# Antibody Fv design against a head decoration protein

The target is the head decoration protein from Acidimicrobiia bacterium.

Target sequence (residues named without a prefix): MGQQIEISSVVTLDSIALFETDRSITGQDGIGYDAAPEDSTTPPADLAVRLFDAVPGLERVYVASNQVTAKRATDWDEDSLATAKSVISGLFVHYVAN

Starting Fv (heavy chain H: and light chain L:, each numbered sequentially): VH: EVQLVQSGAEVKKPGASVKVSCKASGYEFKNHEIYWVRQAPGQGLEWIGEIFPSRGKTNFNEKFKSRATLTVDTSTSTAYLELSSLRSEDTAVYYCARDLFLSYWGQGTLVTVSS VL: DIQMTQSPSSLSASVGDRVTITCKASQNIIKLLAWFQQKPGKAPKGLIYSASNLRSGVPSRFSGSGSGTDFTLTISSLQPEDFATYYCQQGFSEPYTFGQGTKVEIK

Co-folded model of the target and the binder:
């Protein structure tokens, strides 16, 4: 049983969305994905797989510490933002704290 | 620890090509983009392009697209920049770097183009 | 291409001074901006990512702020090791352009 990630802010401009979270997602400084990775054993890779699966037209995901930057082929709308927020918030639901 | 170690300095004549290597260690090579930047003597930094090692996908600054080739060899964890049809204004230090914002940089490779 | 304009191009300052460097983007880049330090003969070193986030190992006297088009790097109390050239870089759209640099020199 894990804790849900809180999204403290979302900023969008055209096809780019920037999500800020309450905790670091990467075990390293940063990582970019241009498609769902084959290996999903790390938190950022798991997040990328879930985002590419759920968000239509997703072209790029960059994760650095507590920030997720996502680019779509088209502009972000309310539905695609809601989907991305749900994926990000749910990333650690299965982890047990301590 | 993350390290990017580049090949040594090169001297080339106009019209030739150069291939610079960037060997990565300390992380899973295929999980991180590599981008290339150059700096002419006494000048600022100029982004050349990037490559995503897992699929070999590349993006280029349009200025270099016709002359630059980016490749990777995942078996040796090495990225390559090849720049063709060299001119004297291509004289610069060429850097590889990992990831866009949280970059780890190679030590640089001086390429000198002179007749 | 997004043009990044730094101000000033150079400045002279003393140890202990508060130094402010600005970077202006030719269009809205949200917060997708990084700051780098470069000393002569060395590769650039990352200081700040996403406008305001300090990289691990970077002294707390460095801070960044801004969003949209106007960004600031501040060094609260300049130290001898801070004399260098500073660059901003936007990460919003290709090509990921740099500012022209700001050289910080000893007064």
């Amino acid at each position: 049983m894990g804790q849900q990630i809180e999204i403290s802010s979302v900023v969008t401009l055209d096809s780019i969305a920037l999500f800020e979270t309450d905790r670091s997602i990467t075990g390293q400084d940063g990582i970019g994905y241009d498609a769902a990775p084959e290996d999903s054993t790390t938190p950022p890779a798991d997040l990328a797989v879930r985002l590419f699966d759920a968000v239509p037209g997703l072209e790029r995901v960059y994760v650095a510490s507590n920030q997720v930057t996502a680019k779509r082929a088209t502009d972000w709308d309310e539905d695609s933002l809601a989907t991305a927020k749900s994926v990000i918030s749910g990333l650690f639901v299965h982890y047990v704290a301590n | 620890e993350v390290q990017l170690v580049q090949s040594g300095a090169e001297v080339k004549k106009p019209g030739a090509s150069v291939k610079v290597s960037c060997k990565a260690s300390g992380y899973e090579f295929k999980n991180h983009e590599i981008y290339w930047v150059r700096q002419a003597p006494g000048q600022g930094l100029e982004w050349i392009g990037e490559i995503f090692p897992s699929r070999g996908k590349t993006n280029f600054n349009e200025k270099f697209k016709s002359r630059a080739t980016l490749t990777v060899d995942t078996s040796t964890s090495t990225a390559y920049l090849e720049l063709s049809s060299l001119r004297s204004e291509d004289t610069a230090v060429y850097y590889c770097a990992r990831d866009l914002f949280l970059s780890y940089w190679g030590q640089g490779t001086l390429v000198t183009v002179s007749s | 291409d997004i043009q990044m304009t730094q101000s000033p191009s150079s400045l002279s300052a003393s140890v202990g001074d508060r130094v402010t460097i600005t970077c202006k983007a030719s269009q809205n880049i949200i917060k997708l901006l990084a700051w780098f330090q470069q000393k002569p003969g060395k590769a650039p070193k990352g200081l700040i990512y996403s406008a305001s986030n300090l990289r691990s190992g970077v002294p707390s006297r460095f801070s960044g702020s801004g969003s949209g088009t106007d960004f600031t790097l501040t060094i609260s109390s300049l130290q001898p090791e801070d004399f260098a050239t500073y660059y901003c870089q936007q990460g919003f759209s290709e090509p990921y352009t740099f500012g022209q640099g700001t050289k910080v020199e000893i007064k």

Every structure and outcome here is a computed prediction, and none is a laboratory measurement.

## The light-chain loops and the base of CDR-H3

Round 1 makes the replacement L:R55Y in CDR-L2, and the design is predicted to bind about as well as the starting Fv. The arginine only grazes D29, and the tyrosine makes no lasting contact, so there seems little to lose. H:F52 picks up contact with R60. The starting Fv remains the baseline.

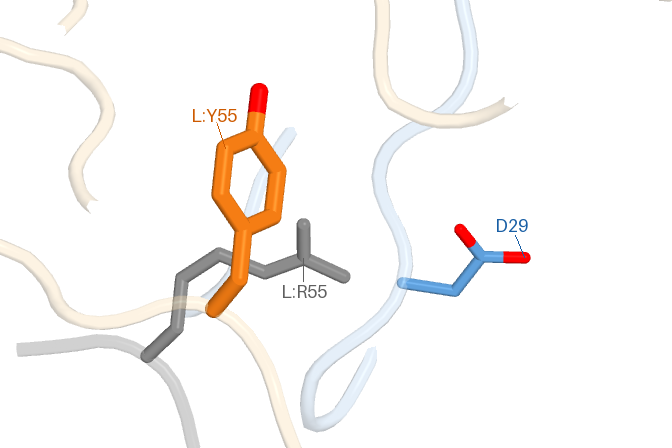
L:R55Y near D29, with the old side chain in gray, the new one in orange and target residues in blue. Dashes in these pictures mark polar contacts in a single prediction; only those that persist from model to model count as bonds in the text.

Round 2 pairs H:R98S in CDR-H3 with L:Y96P in CDR-L3, and predicted binding is essentially unchanged. The faint contact of H:R98 with D29 and G30 disappears, as does the hydrogen bond from L:Y96 to R60. The Fv shifts, losing contacts at G30, D34 and A35 while gaining others at Q28, Y33 and R60. These may offset each other, and neither replacement is kept.

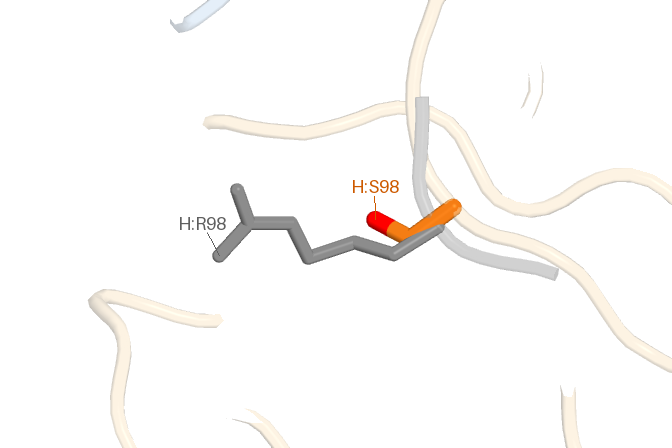
H:R98S, with the old binder overlaid on the new pose and no target residue near enough to show.

With L:L32V in CDR-L1, round 3 yields a poorer predicted binder. Leucine rests against T69, whereas the shorter valine only skims T69 and I16. The Fv moves, and the heavy chain gains contacts at G32 and Y33 but loses those at G30, D34 and A35. Leucine's reach probably helps seat the antibody, and it stays.

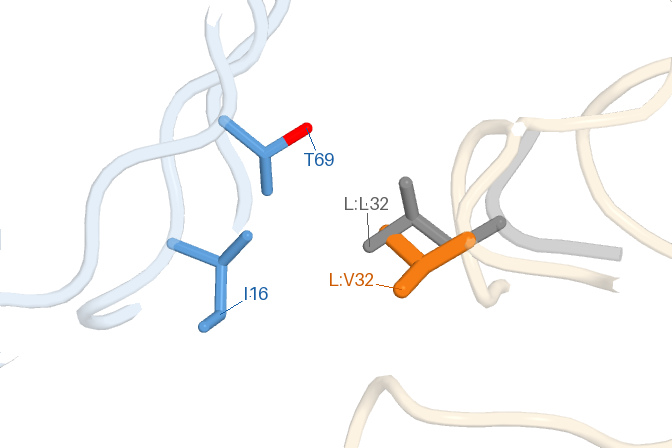
L:L32V beside I16 and T69.

Round 4 tries L:F92V in CDR-L3, which is predicted to bind about the same as the baseline. Valine meets L13 and I16 just as phenylalanine does, suggesting that this hydrophobic patch does not require a ring. Elsewhere, L:I30 loses I16 and H:H32 loses its hydrogen bond to the G30 backbone. The baseline stands.

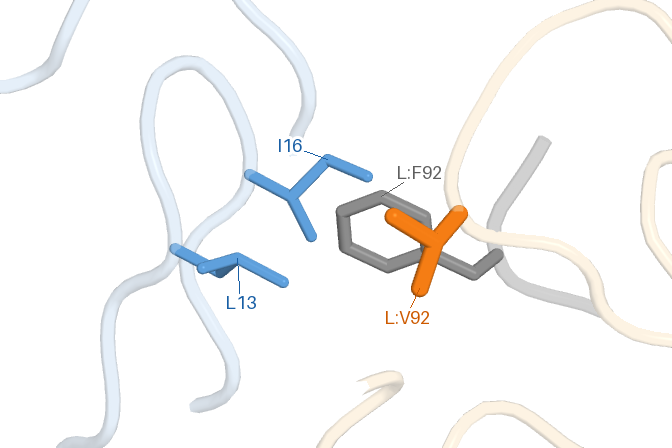
L:F92V against L13 and I16.

## The loop around Q28 and D29

In round 5, H:Y104R in CDR-H3 gives a better predicted binder. The tyrosine's hydrogen bond to D29 becomes a salt bridge, and the neighboring H:S103 also comes against D29. Arginine can donate hydrogen bonds while complementing the aspartate's negative charge, which likely explains the gain. This design becomes the baseline.

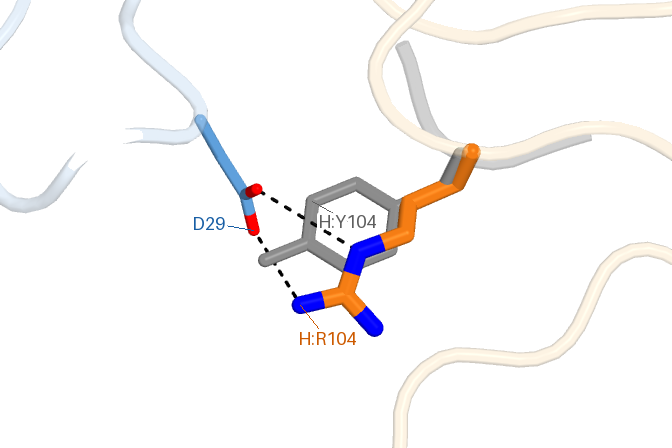
H:Y104R facing D29.

Round 6 returns to L:R55Y, and on this baseline it is predicted to bind worse. L:R55 now donates a hydrogen bond to the Q28 backbone, while tyrosine only brushes Q28. The contacts of H:S103 with D29 and L:I30 with I16 also go. Unlike in round 1, the arginine has a defined bond to lose, which may account for the different outcome. L:R55 is retained.

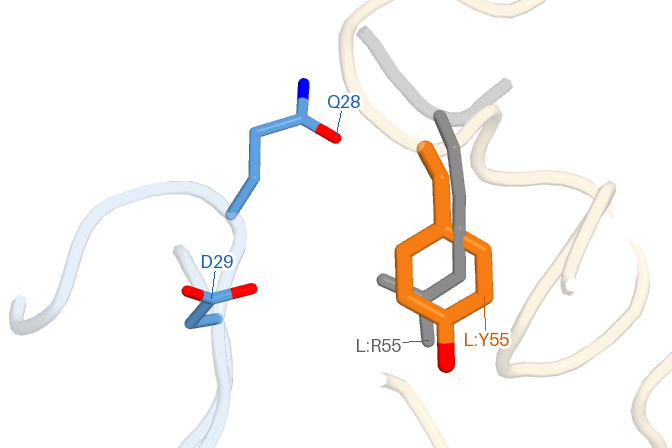
L:R55Y near Q28 and D29.

## The heavy chain along G32 to A36

Round 7 combines H:Y35F in CDR-H1 with H:K57H in CDR-H2, and the pair is predicted to bind better. Without its hydroxyl, H:F35 gives up a hydrogen bond to R60 and is left at the edge of contact. H:H57 keeps the lysine's contact with D34 and adds a hydrogen bond to it. Elsewhere, H:D99 gains a hydrogen bond to Y62 and L:I30 loses I16. The two replacements are not tested separately, so neither can take the credit, and both enter the baseline.

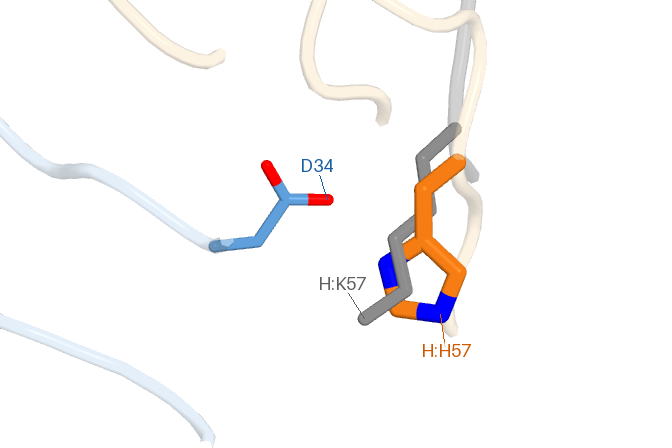
H:K57H next to D34.

The replacement in round 8 is H:R55T in CDR-H2, and the result is a better predicted binder. The long arginine lies against A35 and hydrogen-bonds to the A36 backbone. Threonine instead nestles against D34 and hydrogen-bonds to it. H:N31 gains a backbone-to-backbone hydrogen bond with G32 and a hydrogen bond to Y33, while H:E33 loses its bond to the G32 backbone. A short polar side chain may let the heavy chain fit this stretch more snugly. H:T55 is carried forward.

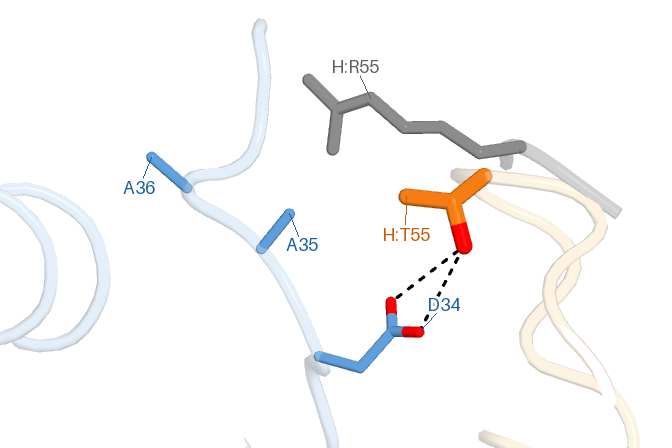
H:R55T alongside D34, A35 and A36.

Round 9 introduces H:F52Y, also in CDR-H2, and the design is predicted to bind far worse. Phenylalanine sits among G32, Y33, D34 and R60, but tyrosine keeps only D34. The H:N31 hydrogen bonds and the close fit of H:T55 against D34 are lost too. The site seems to accommodate an added hydroxyl poorly, and the baseline keeps phenylalanine.

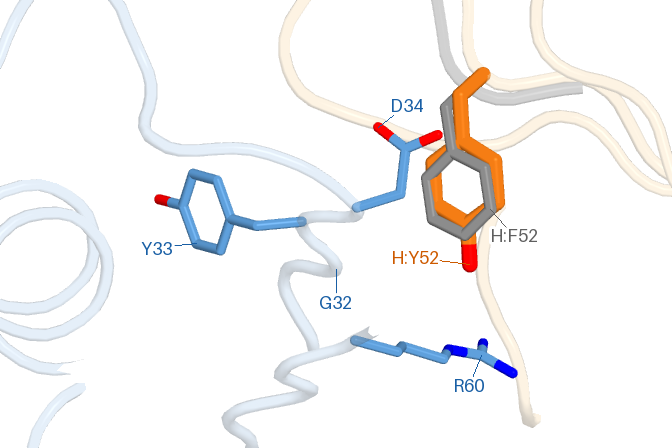
H:F52Y among G32, Y33, D34 and R60.

## The contacts at D29 and D34

H:R104W, in round 10, makes a much poorer predicted binder and is dropped. Tryptophan forfeits the D29 salt bridge and finds no stable partner. H:R98 no longer lies against D29 and the H:N31 bonds disappear, with a new contact between L:S56 and Q28 in return. Arginine outperforms both aromatic residues seen at this position, which points to positive charge rather than bulk.

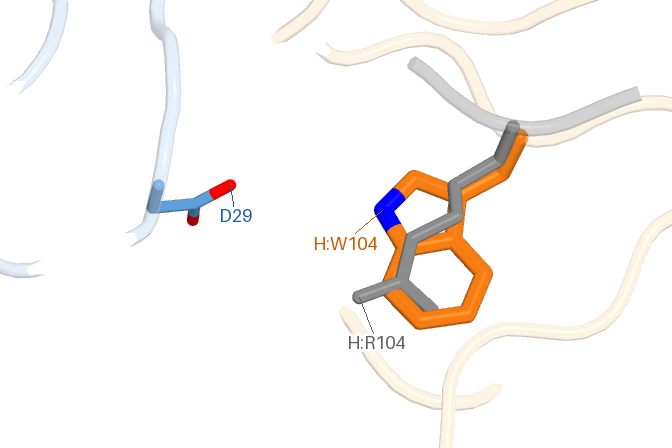
H:R104W near D29.

Round 11 tests H:T55I, which is predicted to bind much worse than the baseline. Isoleucine is branched like threonine but has no hydroxyl, so the D34 hydrogen bond goes and only glancing contact with D34 and A35 remains. H:N31 loses its bonds and H:F52 loses R60, although L:R55 bonds to the Q28 backbone. Threonine stays, its advantage over both isoleucine and arginine probably lying in its hydrogen bond to D34.

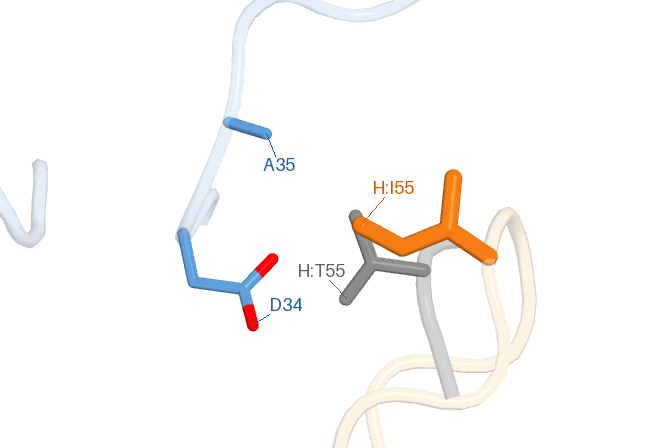
H:T55I beside D34 and A35.

## CDR-L1, CDR-H1 and the light-chain framework

Round 12 places L:N28D in CDR-L1, and the outcome is a poorer predicted binder. Both side chains lie against L13, so the local contacts do not explain it, though a negative charge may be unwelcome beside a leucine. Farther away, the H:N31 bonds go and H:T55 loosens against D34, while L:R55 gains a salt bridge to D29. The asparagine is kept.

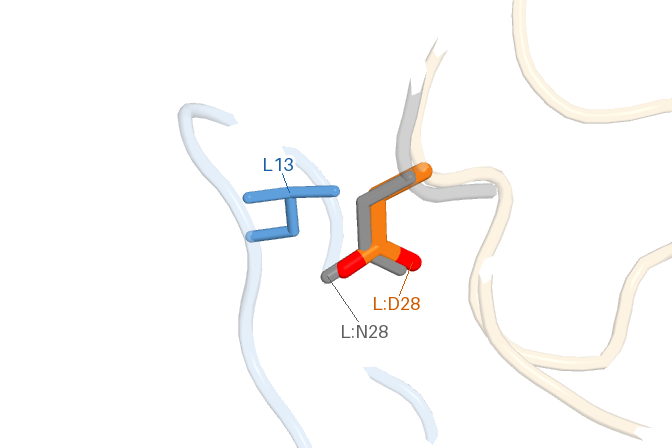
L:N28D against L13.

In round 13, H:N31L in CDR-H1 comes with L:Y49P in the framework, and the design is predicted to bind far worse. H:L31 lacks the asparagine's bonds to G32 and Y33 and just grazes I31 and G32. L:P49 abandons the tyrosine's contacts with Q28 and A64, and proline may also strain the backbone. H:F52, H:T55 and H:R98 all lose some packing, while L:R55 pairs with D29. Either replacement could be responsible, and both are discarded.

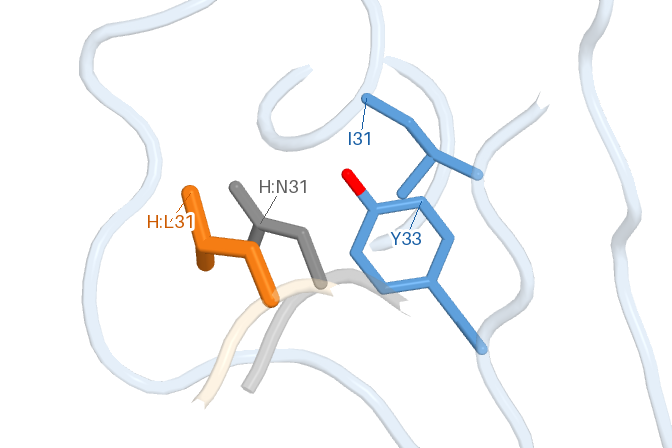
H:N31L near I31 and Y33.

## Around R60

After H:E50A in CDR-H2, the round 14 design is predicted to bind worse. Alanine cannot replace the glutamate's salt bridge to R60. H:N31 and H:H32 also lose their hydrogen bonds, while L:R55 gains one to the Q28 backbone. R60 still has H:E33 as an acidic partner, which may limit the damage. The baseline is unchanged.

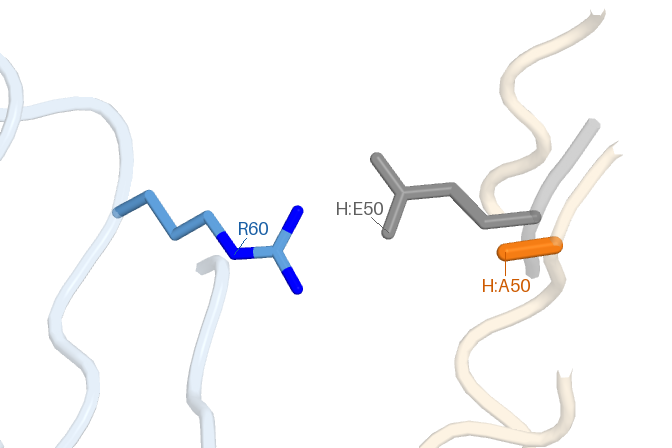
H:E50A facing R60.

Round 15 brings H:F52H, a far poorer predicted binder. Like tyrosine, histidine holds on to D34 but loses G32, Y33 and R60. The H:N31 bonds and the H:D99 bond to Y62 go, and L:R55 again reaches the Q28 backbone. A larger and a smaller ring, both more polar, fare alike, suggesting that the site prefers the shape and nonpolar character of phenylalanine, which stays.

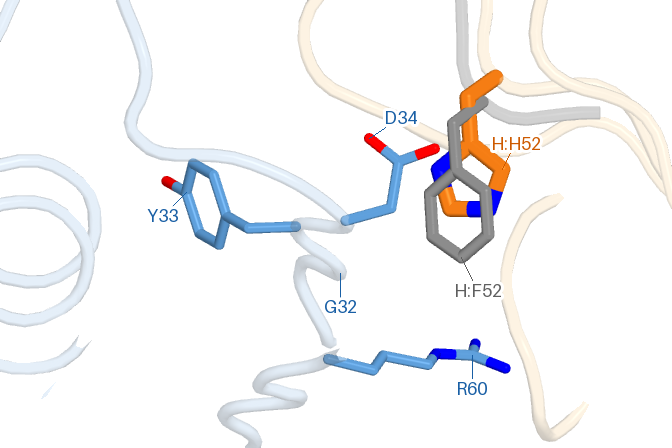
H:F52H among G32, Y33, D34 and R60.

Round 16 joins H:E33Y in CDR-H1 to H:R98K in CDR-H3, and the pair is predicted to bind far worse. In the baseline, H:E33 forms a salt bridge with R60 and H:R98 forms one with D29. The variant cannot be placed reliably on the target, so its contacts are unknown. Tyrosine removes a charge while lysine preserves one, but their effects cannot be separated. Neither is adopted.

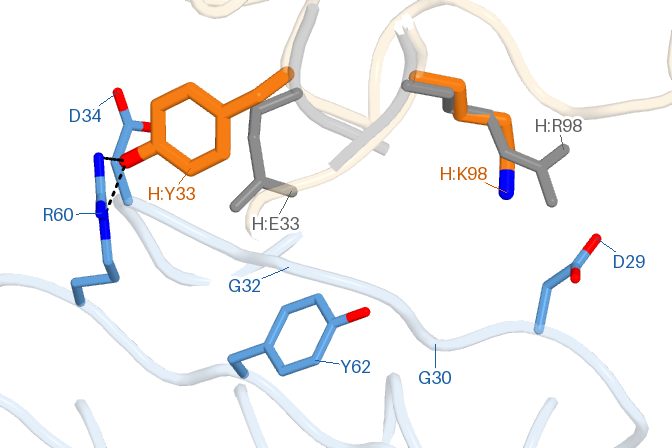
H:E33Y and H:R98K, shown with D29, G30, G32, D34, R60 and Y62.

With L:Y96R in CDR-L3, round 17 produces a much poorer predicted binder, which is set aside. The hydrogen bond to R60 gives way to a positive charge close to that arginine. The H:N31 bonds and the packing of H:R98 against D29 are lost, while L:R55 gains a D29 salt bridge. Round 2 loses the same R60 bond without a net cost, albeit in a different background, so repulsion is the likelier cause.

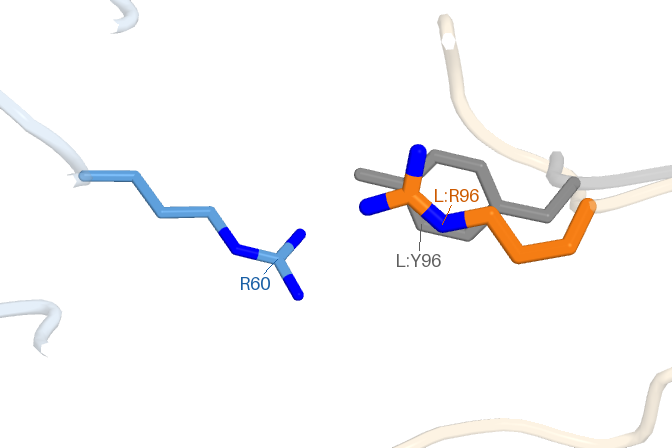
L:Y96R close to R60.

## The framework beside Q28 and A64

Round 18 makes L:Y49S on its own, and it is predicted to bind much worse. The tyrosine ring lies against Q28 and A64, whereas serine keeps hold of neither, so the ring's bulk probably matters more than a hydroxyl. The H:N31 bonds vanish again, and H:T55 loosens against D34. This loss of tyrosine could also account for round 13, leaving the effect of H:N31L unresolved. L:Y49 stays.

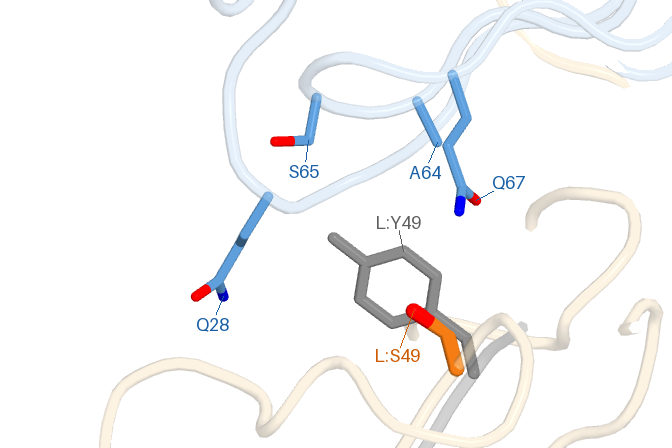
L:Y49S near Q28, A64, S65 and Q67.

## The resulting design

The best design is the baseline from round 8, carrying H:Y35F, H:R55T, H:K57H and H:Y104R. It is predicted to bind far better than the starting Fv, and its interface is modelled with confidence.

Its sequence: VH: EVQLVQSGAEVKKPGASVKVSCKASGYEFKNHEIFWVRQAPGQGLEWIGEIFPSTGHTNFNEKFKSRATLTVDTSTSTAYLELSSLRSEDTAVYYCARDLFLSRWGQGTLVTVSS VL: DIQMTQSPSSLSASVGDRVTITCKASQNIIKLLAWFQQKPGKAPKGLIYSASNLRSGVPSRFSGSGSGTDFTLTISSLQPEDFATYYCQQGFSEPYTFGQGTKVEIK

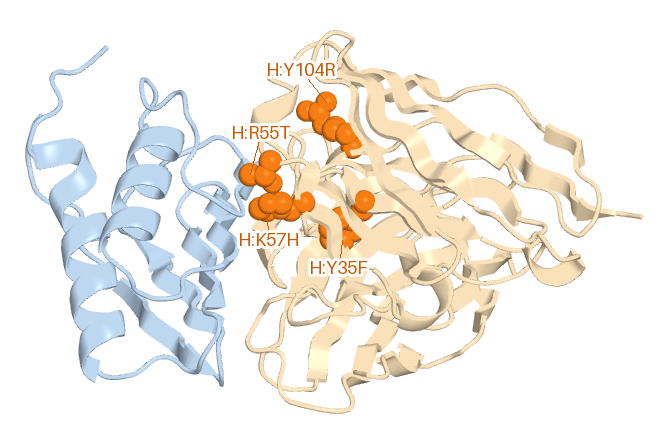
The whole complex, with the target in pale blue, the binder in pale orange and the side chains that differ from the start as orange spheres.

## What the target wants from a binder

The predictions favor complementary charge at D29 and R60. D29 is served by arginine at H:104, supported by H:R98. R60 is met by the acidic H:E33 and H:E50 and by a hydrogen bond from L:Y96.

At D34 they favor compact hydrogen-bonding side chains: threonine at H:55 and histidine at H:57, the latter tested only together with H:F35. Next to these, H:52 needs phenylalanine to span G32, Y33, D34 and R60. H:N31 bonds to G32 and Y33, but these bonds vanish after many unrelated replacements, so they may reflect a well-seated pose more than cause it.

On the light chain, the favored residues are tyrosine at L:49 against Q28 and A64, leucine at L:32 against T69, and arginine at L:55 near Q28. At L:92, either phenylalanine or valine covers L13 and I16. The contacts of H:D99, H:L100 and H:F101 with Y62, L:K31 with E20 and L:S50 with Q67 are not directly tested.

The predictions argue against placing a positive charge beside R60 or removing its acidic partners. They also disfavor polar rings at H:52, isoleucine at H:55, aromatic residues at H:104, aspartate at L:28, and shorter side chains at L:32 or L:49.